The target was a response regulator from Balneolaceae.

Target sequence: MNVLIIEDDKVLALLLSKMVERLDYHVLGTYAKGSDAIDKAQELTPDLVLMDIMLEDDIDGIEATIEFQKNNKTSKVIYITGNSDSYNRERANSTEYVDYLVKPISLDDLKKSIQKIN

Starting antibody Fv, numbered sequentially along each chain: VH: EVQLVQSGAEVKKPGESLKISCKGSGYPFMLRFMGWVRQMPGKGLEWMGDINVIFDETTYSEKFKVQVTISADKSISTAYLQWSSLKASDTAMYYCARLRQISDNPHHQVMDYWGQGTLVTVSS VL: DIVMTQTPLSLSVTPGQPASISCRSSQSLVNSDGNILLHWYLQKPGQSPQLLIYKASKRFSGVPDRFSGSGSGTDFTLKISRVEAEDVGVYYCSQSLQYPTTFGQGTKVEIK

Co-folded model of the target and the binder:
Amino acid sequence: MNVLIIEDDKVLALLLSKMVERLDYHVLGTYAKGSDAIDKAQELTPDLVLMDIMLEDDIDGIEATIEFQKNNKTSKVIYITGNSDSYNRERANSTEYVDYLVKPISLDDLKKSIQKIN
Amino acid sequence: EVQLVQSGAEVKKPGESLKISCKGSGYPFMLRFMGWVRQMPGKGLEWMGDINVIFDETTYSEKFKVQVTISADKSISTAYLQWSSLKASDTAMYYCARLRQISDNPHHQVMDYWGQGTLVTVSS
Amino acid sequence: DIVMTQTPLSLSVTPGQPASISCRSSQSLVNSDGNILLHWYLQKPGQSPQLLIYKASKRFSGVPDRFSGSGSGTDFTLKISRVEAEDVGVYYCSQSLQYPTTFGQGTKVEIK
Repeated sequence: MNVLIIEDDKVLALLLSKMVERLDYHVLGTYAKGSDAIDKAQELTPDLVLMDIMLEDDIDGIEATIEFQKNNKTSKVIYITGNSDSYNRERANSTEYVDYLVKPISLDDLKKSIQKIN
Repeated sequence: EVQLVQSGAEVKKPGESLKISCKGSGYPFMLRFMGWVRQMPGKGLEWMGDINVIFDETTYSEKFKVQVTISADKSISTAYLQWSSLKASDTAMYYCARLRQISDNPHHQVMDYWGQGTLVTVSS
Repeated sequence: DIVMTQTPLSLSVTPGQPASISCRSSQSLVNSDGNILLHWYLQKPGQSPQLLIYKASKRFSGVPDRFSGSGSGTDFTLKISRVEAEDVGVYYCSQSLQYPTTFGQGTKVEIK
């Protein structure tokens, strides 16, 4: 399983990379901007995108997902976000996604979420 | 490219109704709040209110909440500012502005893109 | 309501010289997550306002690096390292920590 990580916090991005590797999956890359998420989801065609909602540029993770899903119907999305509010949860429902995880998350949380992809 | 295109200038008489519009493009319209800002001739900026388009929820400045109605139509990506009875003191430039969430709190927003403005003139 | 006070209200600057604008809020603009909910807008003559700086120090896309913002708590500063002709207009600070969103009175920047 090839995993793309979209997270603007470098410490958390490294932590997520280590979690993915401990589950015996491969990290294709880590990016901080919604514009990068769009470009890299198209270019790299990951099996899974770990997507934060609040990102470094003026394109957030939900908008980036809408955009890349226009032409990429195969990459799965798990949102990993600090936003537990009903507004962002409803925004996410504009996209196809596997799960919506509220930070902080554990390795077990990520493992259980990935198991839902089947 | 994000664009906000507002309806044209209006010349009205006191007591008349008015509905001005702001059409958003270049982004998923319903996924962002839209705000309205008044600028009276020669004066500064005043926040009038905003709308959460997903939930159709408006927040008004106390000064404006009985004076105007803010609304949106998601199907045509358009926000509205509306008066039921205009006064001469409503003569001003009116801007729409797209809101961008900038913290963990969805009410912490910044106005990142602005419309070109709609001049409303109310005189006898 | 959070009151935003700008100084000076008017500023004449020789081209190529620095300019500095102060903004003071009636209460701290620091959110519990550390974000600073203070923003700067520029309204050029005959134009809509445009976002310049957000969260006290972050330049919006396309804003030249001669613009910088600083400050925390209640005291904030916008600096222009070398004023150019296209920098003329009215500068507004604004807070979005709590409703109602409020603006400073504006600082008109002119070229001498």

All structures and binding outcomes described here were computed rather than measured.

## Round 1: heavy-chain I54F

Heavy-chain I54F was expected to weaken binding relative to the starting design. In CDR-H2, the isoleucine lay against Y87, E90 and R91 on a target helix, and phenylalanine met the same residues. Elsewhere, heavy-chain R100 gained a hydrogen bond to the target's E56 backbone, and heavy-chain R32 no longer sat near the like-charged target R91. Neither shift looked harmful, so the contacts did not explain the result. The starting design remained the running best.

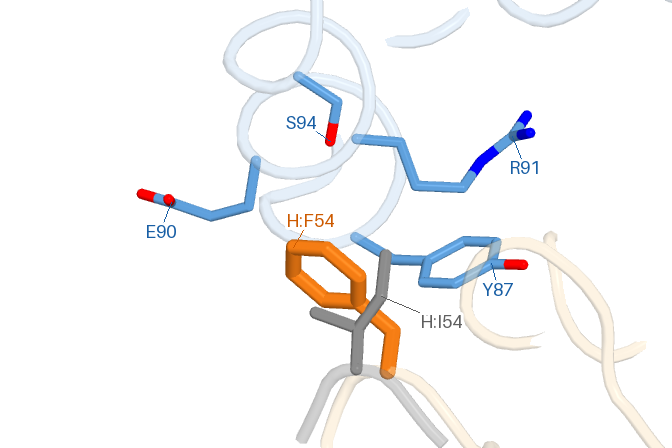
Heavy-chain I54F, with the old side chain in gray, the new one in orange, and target Y87, E90, R91 and S94 in blue. Throughout, dashed lines are the polar contacts of just the one model drawn; the text goes by what most predictions agree on, which may be fewer bonds.

## Round 2: heavy-chain D104L

Heavy-chain D104L was predicted to be favorable for binding. The aspartate in CDR-H3 had only grazed target N83, whereas leucine settled against neighboring G82. Glycine leaves its backbone accessible, and a nonpolar side chain could probably cover that patch without the cost of stripping water from a carboxylate. The mutation was carried forward.

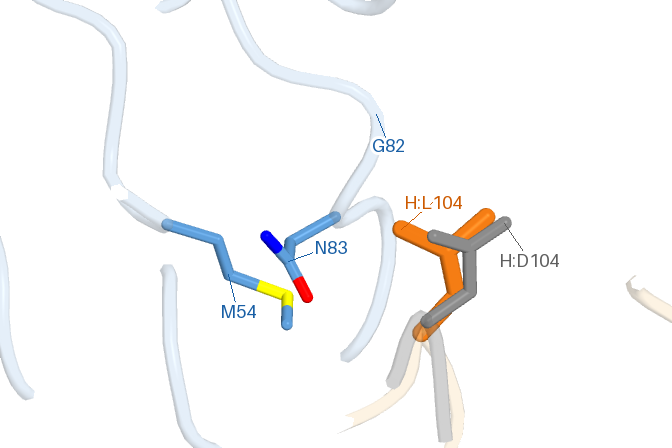
Heavy-chain D104L beside target M54, G82 and N83.

## Round 3: heavy-chain P106N

Judged against the running best, heavy-chain P106N reduced predicted binding. This CDR-H3 proline rested on target D85 and Y87. Asparagine kept the contact with Y87 and formed a hydrogen bond to D85, but such a bond may gain little over those both groups already make with water. Proline's fit and its restraint on the loop were probably worth more, and it was retained.

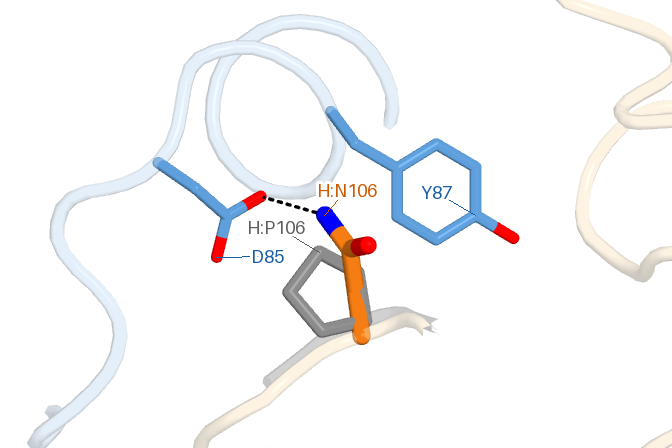
Heavy-chain P106N with target D85 and Y87.

## Round 4: light-chain Y54M

With light-chain Y54M, the modelled grip on the target neither tightened nor loosened. This framework tyrosine only brushed target E56, and methionine made no lasting contact at all. So marginal a contact apparently contributed little, and the mutation was not kept.

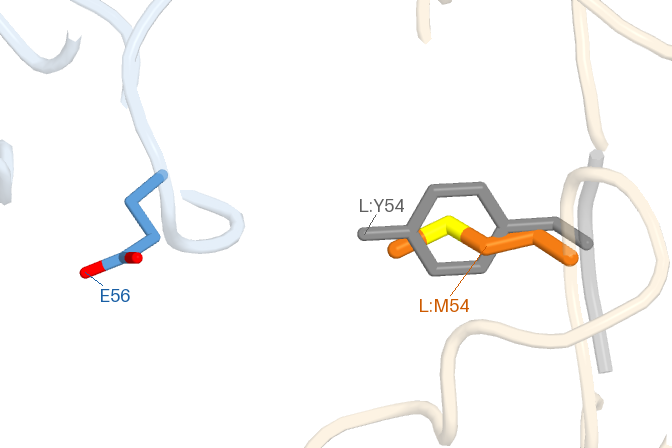
Light-chain Y54M near target E56.

## Round 5: heavy-chain F33E

Heavy-chain F33E was expected to leave binding about as it was. The CDR-H1 phenylalanine leaned on target Y87, which glutamate scarcely reached. Meanwhile, heavy-chain L31 picked up contacts with target I62 and E63. Either these offset the loss or the ring had added little to begin with. The running best stayed the same.

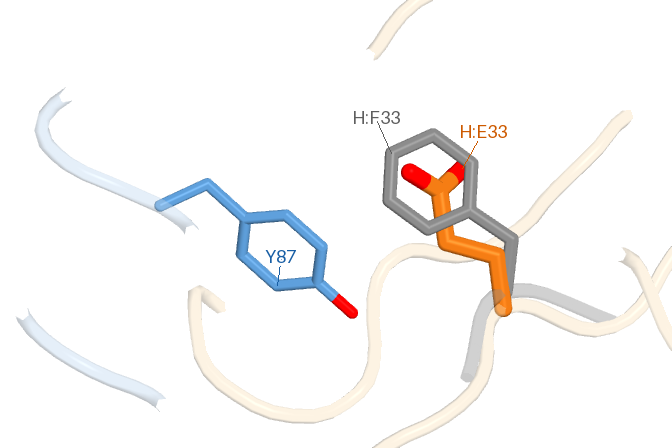
Heavy-chain F33E next to target Y87.

## Round 6: heavy-chain F33W

Heavy-chain F33W was computed to be neutral for binding. Tryptophan preserved the contact with target Y87 and added a hydrogen bond to it, but heavy-chain I54 lost its own contact with that tyrosine, so the changes may have cancelled. With both an acid and a larger ring tolerated, this position looked permissive. Phenylalanine stayed.

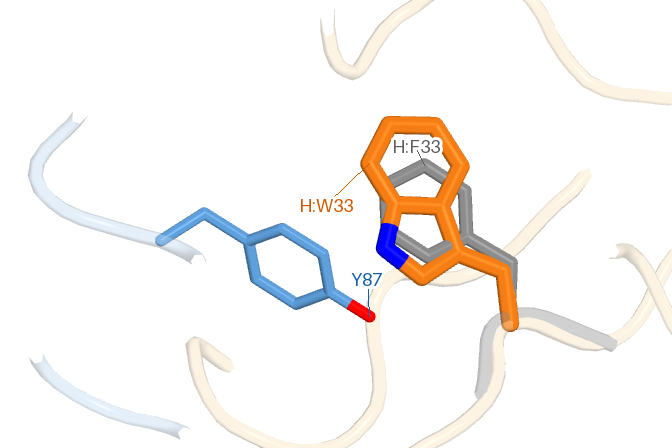
Heavy-chain F33W next to target Y87.

## Round 7: heavy-chain R32Y

The predicted effect of heavy-chain R32Y was a reduction in binding from the running best. The CDR-H1 arginine formed salt bridges with target D60 and E63 and a hydrogen bond to the D58 backbone. Tyrosine lay against E63 and hydrogen-bonded to it, but offered this acidic patch no positive charge.

Heavy-chain P28 also lost its contact with target E63, and heavy-chain Y113 its hydrogen bond to target D58, although the backbone of light-chain S61 gained one to that aspartate. The loss of charge pairing was the likeliest cause of the decline, and arginine was kept.

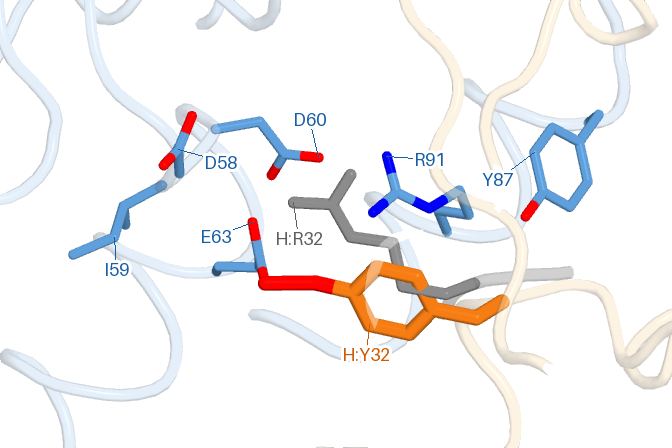
Heavy-chain R32Y among target D58, I59, D60, E63, Y87 and R91.

## Round 8: heavy-chain F55G

The heavy-chain F55G variant was predicted to hold the target about as tightly as the running best. The CDR-H2 phenylalanine had covered target S86, Y87 and E90, while glycine kept only a glancing contact with E90. Heavy-chain L31 again gained contacts with target I62 and E63, which may have compensated. Still, the result suggested that the ring contributed less than its footprint implied. Glycine was not adopted.

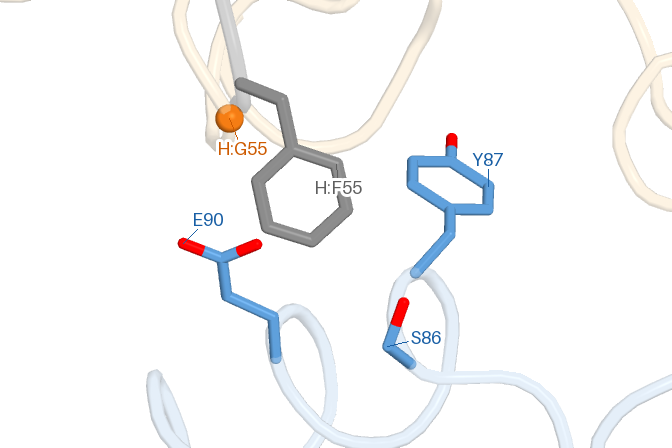
Heavy-chain F55G alongside target S86, Y87 and E90.

## Round 9: heavy-chain S103D

Heavy-chain S103D was expected to weaken binding. Serine and aspartate both just skimmed target M54 and N83 from CDR-H3, so the contacts offered no explanation. One possibility was that an unpaired negative charge was costly beside a methionine on a generally acidic surface. Serine remained.

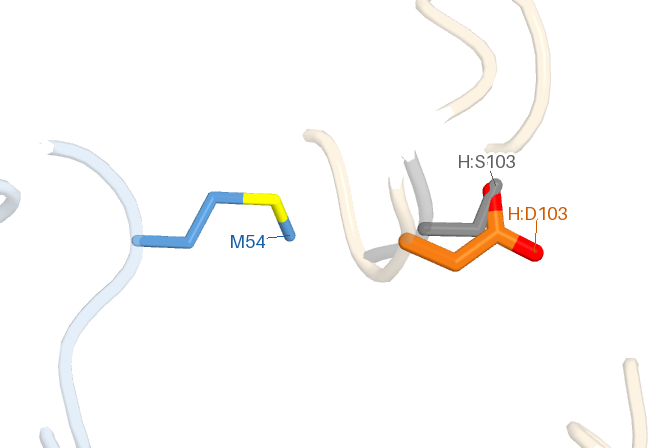
Heavy-chain S103D near target M54.

## Round 10: heavy-chain Y27N

Heavy-chain Y27N was predicted to be strongly unfavorable for binding. The tyrosine had made only a faint contact with target E63, yet the variant could not be placed reliably on the target, leaving no new contacts to interpret. An aromatic residue here often supports the fold of CDR-H1, so its removal may have unsettled heavy-chain P28, L31 and R32. The mutation was dropped.

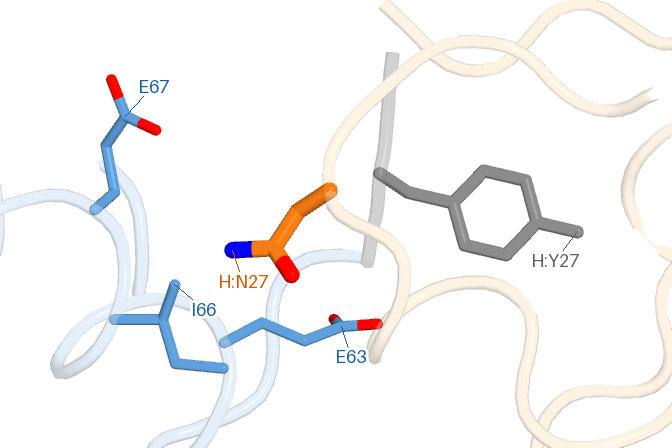
Heavy-chain Y27N laid onto the earlier design's pose, with target E63, I66 and E67.

## Round 11: heavy-chain R100K

Against the running best, the computed effect of heavy-chain R100K on binding was an improvement. The CDR-H3 arginine donated a hydrogen bond to the backbone of target D57 and lay along D58. Lysine kept the bond and gave up the D58 contact, while heavy-chain L31 gained a contact with target E63. The slimmer cation may have suited this acidic loop better and let CDR-H1 settle closer. Lysine joined heavy-chain L104 in the running best.

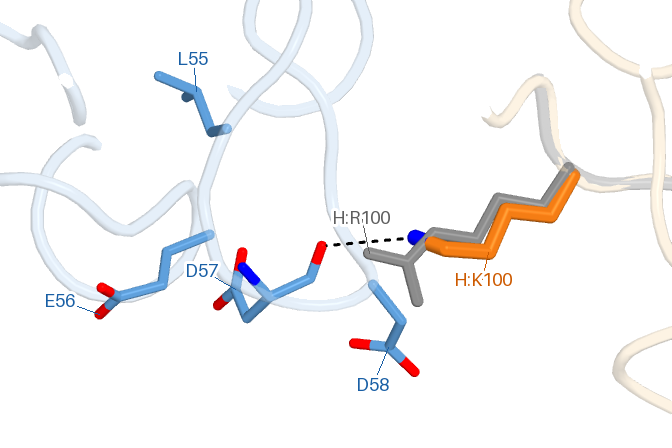
Heavy-chain R100K beside target L55, E56, D57 and D58.

## Round 12: heavy-chain S103T

The modelled grip of the heavy-chain S103T variant was essentially unchanged. Threonine kept serine's light touch on target M54 and lost the one on N83. Its tolerance fitted the idea that aspartate's charge had been the trouble at this position. The mutation was not carried forward.

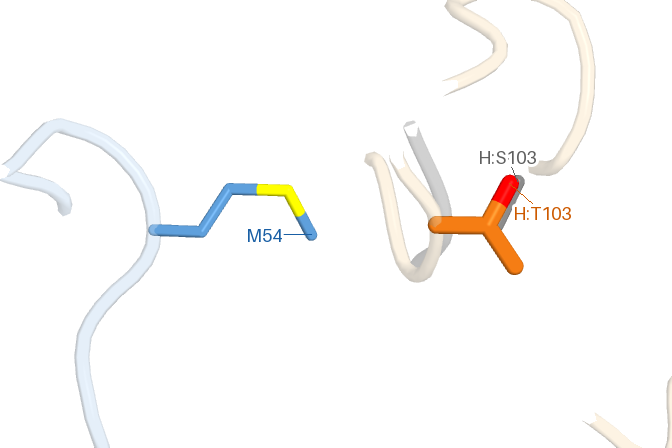
Heavy-chain S103T near target M54.

## Round 13: heavy-chain I54F

Heavy-chain I54F, now in a design carrying heavy-chain K100 and L104, was expected to weaken binding. This time phenylalanine held on to target E90 and R91 but lost Y87. Heavy-chain R98 gained a hydrogen bond to the target's D58 backbone, heavy-chain Y113 came to rest on D58, and heavy-chain R32 again moved clear of target R91.

The same outcome in both backgrounds suggested that the compact, branched isoleucine fitted this helix better than a broad ring. Isoleucine stayed.

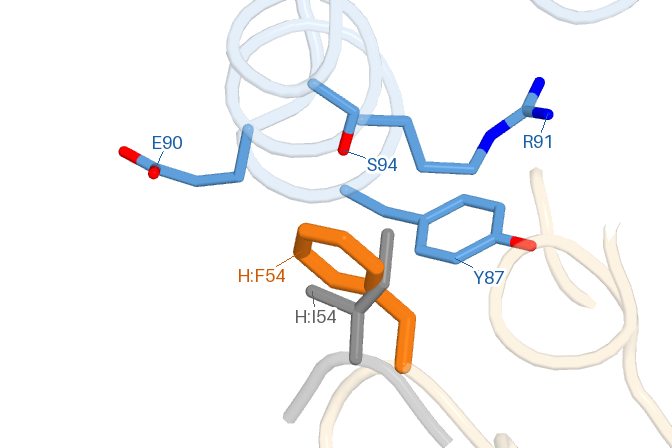
Heavy-chain I54F with target Y87, E90, R91 and S94.

## Round 14: heavy-chain K100V

Heavy-chain K100V was computed to be highly unfavorable for binding. Valine's side chain could not replace lysine's hydrogen bond to the target's D57 backbone, and it found no stable contact of its own. Heavy-chain L31 lost target E63, and heavy-chain R32 lost its bond to the target's D58 backbone while gaining a salt bridge with D60. Taken with the arginine result, this pointed to a need for a long, positively charged donor. Lysine was retained.

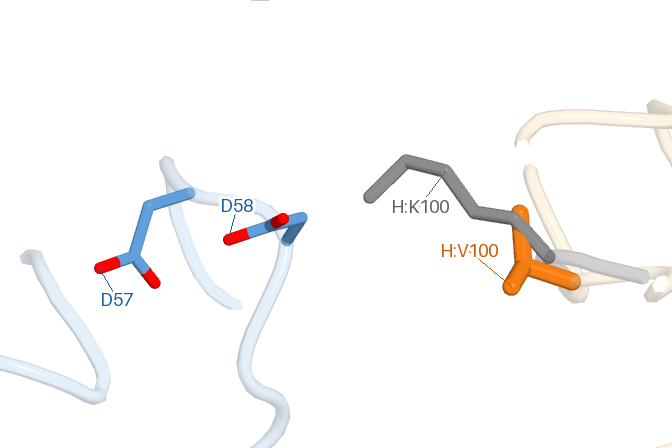
Heavy-chain K100V with target D57 and D58.

## Round 15: heavy-chain F55E

Compared with the running best, heavy-chain F55E improved predicted binding. Glutamate still lay against target S86 and Y87, gave up E90, and added hydrogen bonds to S86 and the Y87 backbone. These residues begin a helix, where free backbone NH groups and the helix dipole tend to welcome a carboxylate. That could explain why glutamate helped where phenylalanine and glycine had been interchangeable. Heavy-chain D112 came close to the like-charged target D58, apparently without cancelling the gain. The mutation was kept.

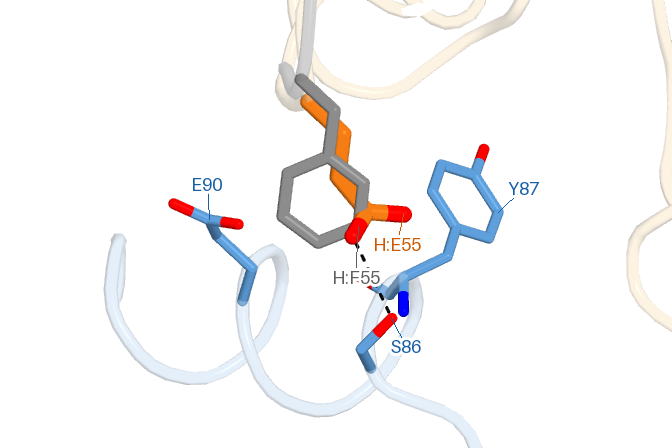
Heavy-chain F55E alongside target S86, Y87 and E90.

## The best design

The best design overall combined heavy-chain D104L, R100K and F55E, and was predicted to bind far better than the start, with a confidently modelled interface.

Final sequence: VH: EVQLVQSGAEVKKPGESLKISCKGSGYPFMLRFMGWVRQMPGKGLEWMGDINVIEDETTYSEKFKVQVTISADKSISTAYLQWSSLKASDTAMYYCARLKQISLNPHHQVMDYWGQGTLVTVSS VL: DIVMTQTPLSLSVTPGQPASISCRSSQSLVNSDGNILLHWYLQKPGQSPQLLIYKASKRFSGVPDRFSGSGSGTDFTLKISRVEAEDVGVYYCSQSLQYPTTFGQGTKVEIK

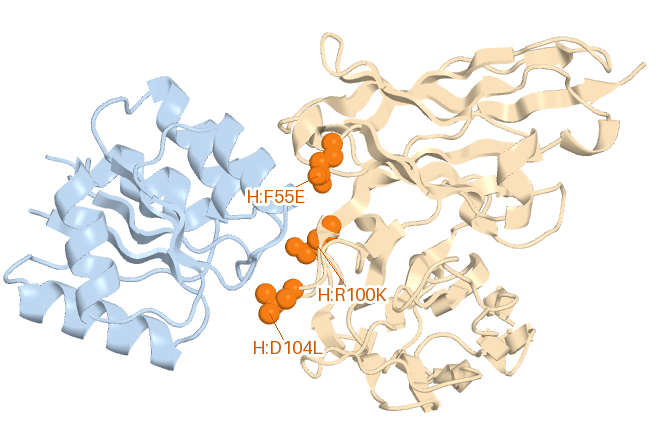
The whole final complex, with the target in pale blue, the binder in pale orange, and the side chains that differ from the start as orange spheres.

## What the predictions favored

The heavy chain carried the modelled interface. Opposite the target's acidic stretch from D57 to E63, the predictions favored long, positive side chains: arginine at heavy-chain 32, and lysine ahead of arginine at heavy-chain 100. Beside them, heavy-chain P28 and L31 covered target E63 and I66.

Along the target helix bearing Y87 and R91, they favored isoleucine at heavy-chain 54, a hydrogen-bonding glutamate at 55 and proline at 106. Leucine at heavy-chain 104 suited the nearby target G82. Hydrogen bonds from the heavy-chain L31 backbone to target Y87 and R91, and from heavy-chain Q101 to target N88, were present at both start and finish, though neither binder residue was varied. Heavy-chain 33 and light-chain 54 tolerated the replacements tried.

On the heavy chain, the predictions argued against removing the positive charge at 32 or 100, placing phenylalanine at 54, exchanging P106 for asparagine, or putting aspartate at 103 or 104. They also favored keeping heavy-chain Y27, despite how little of the target it touched.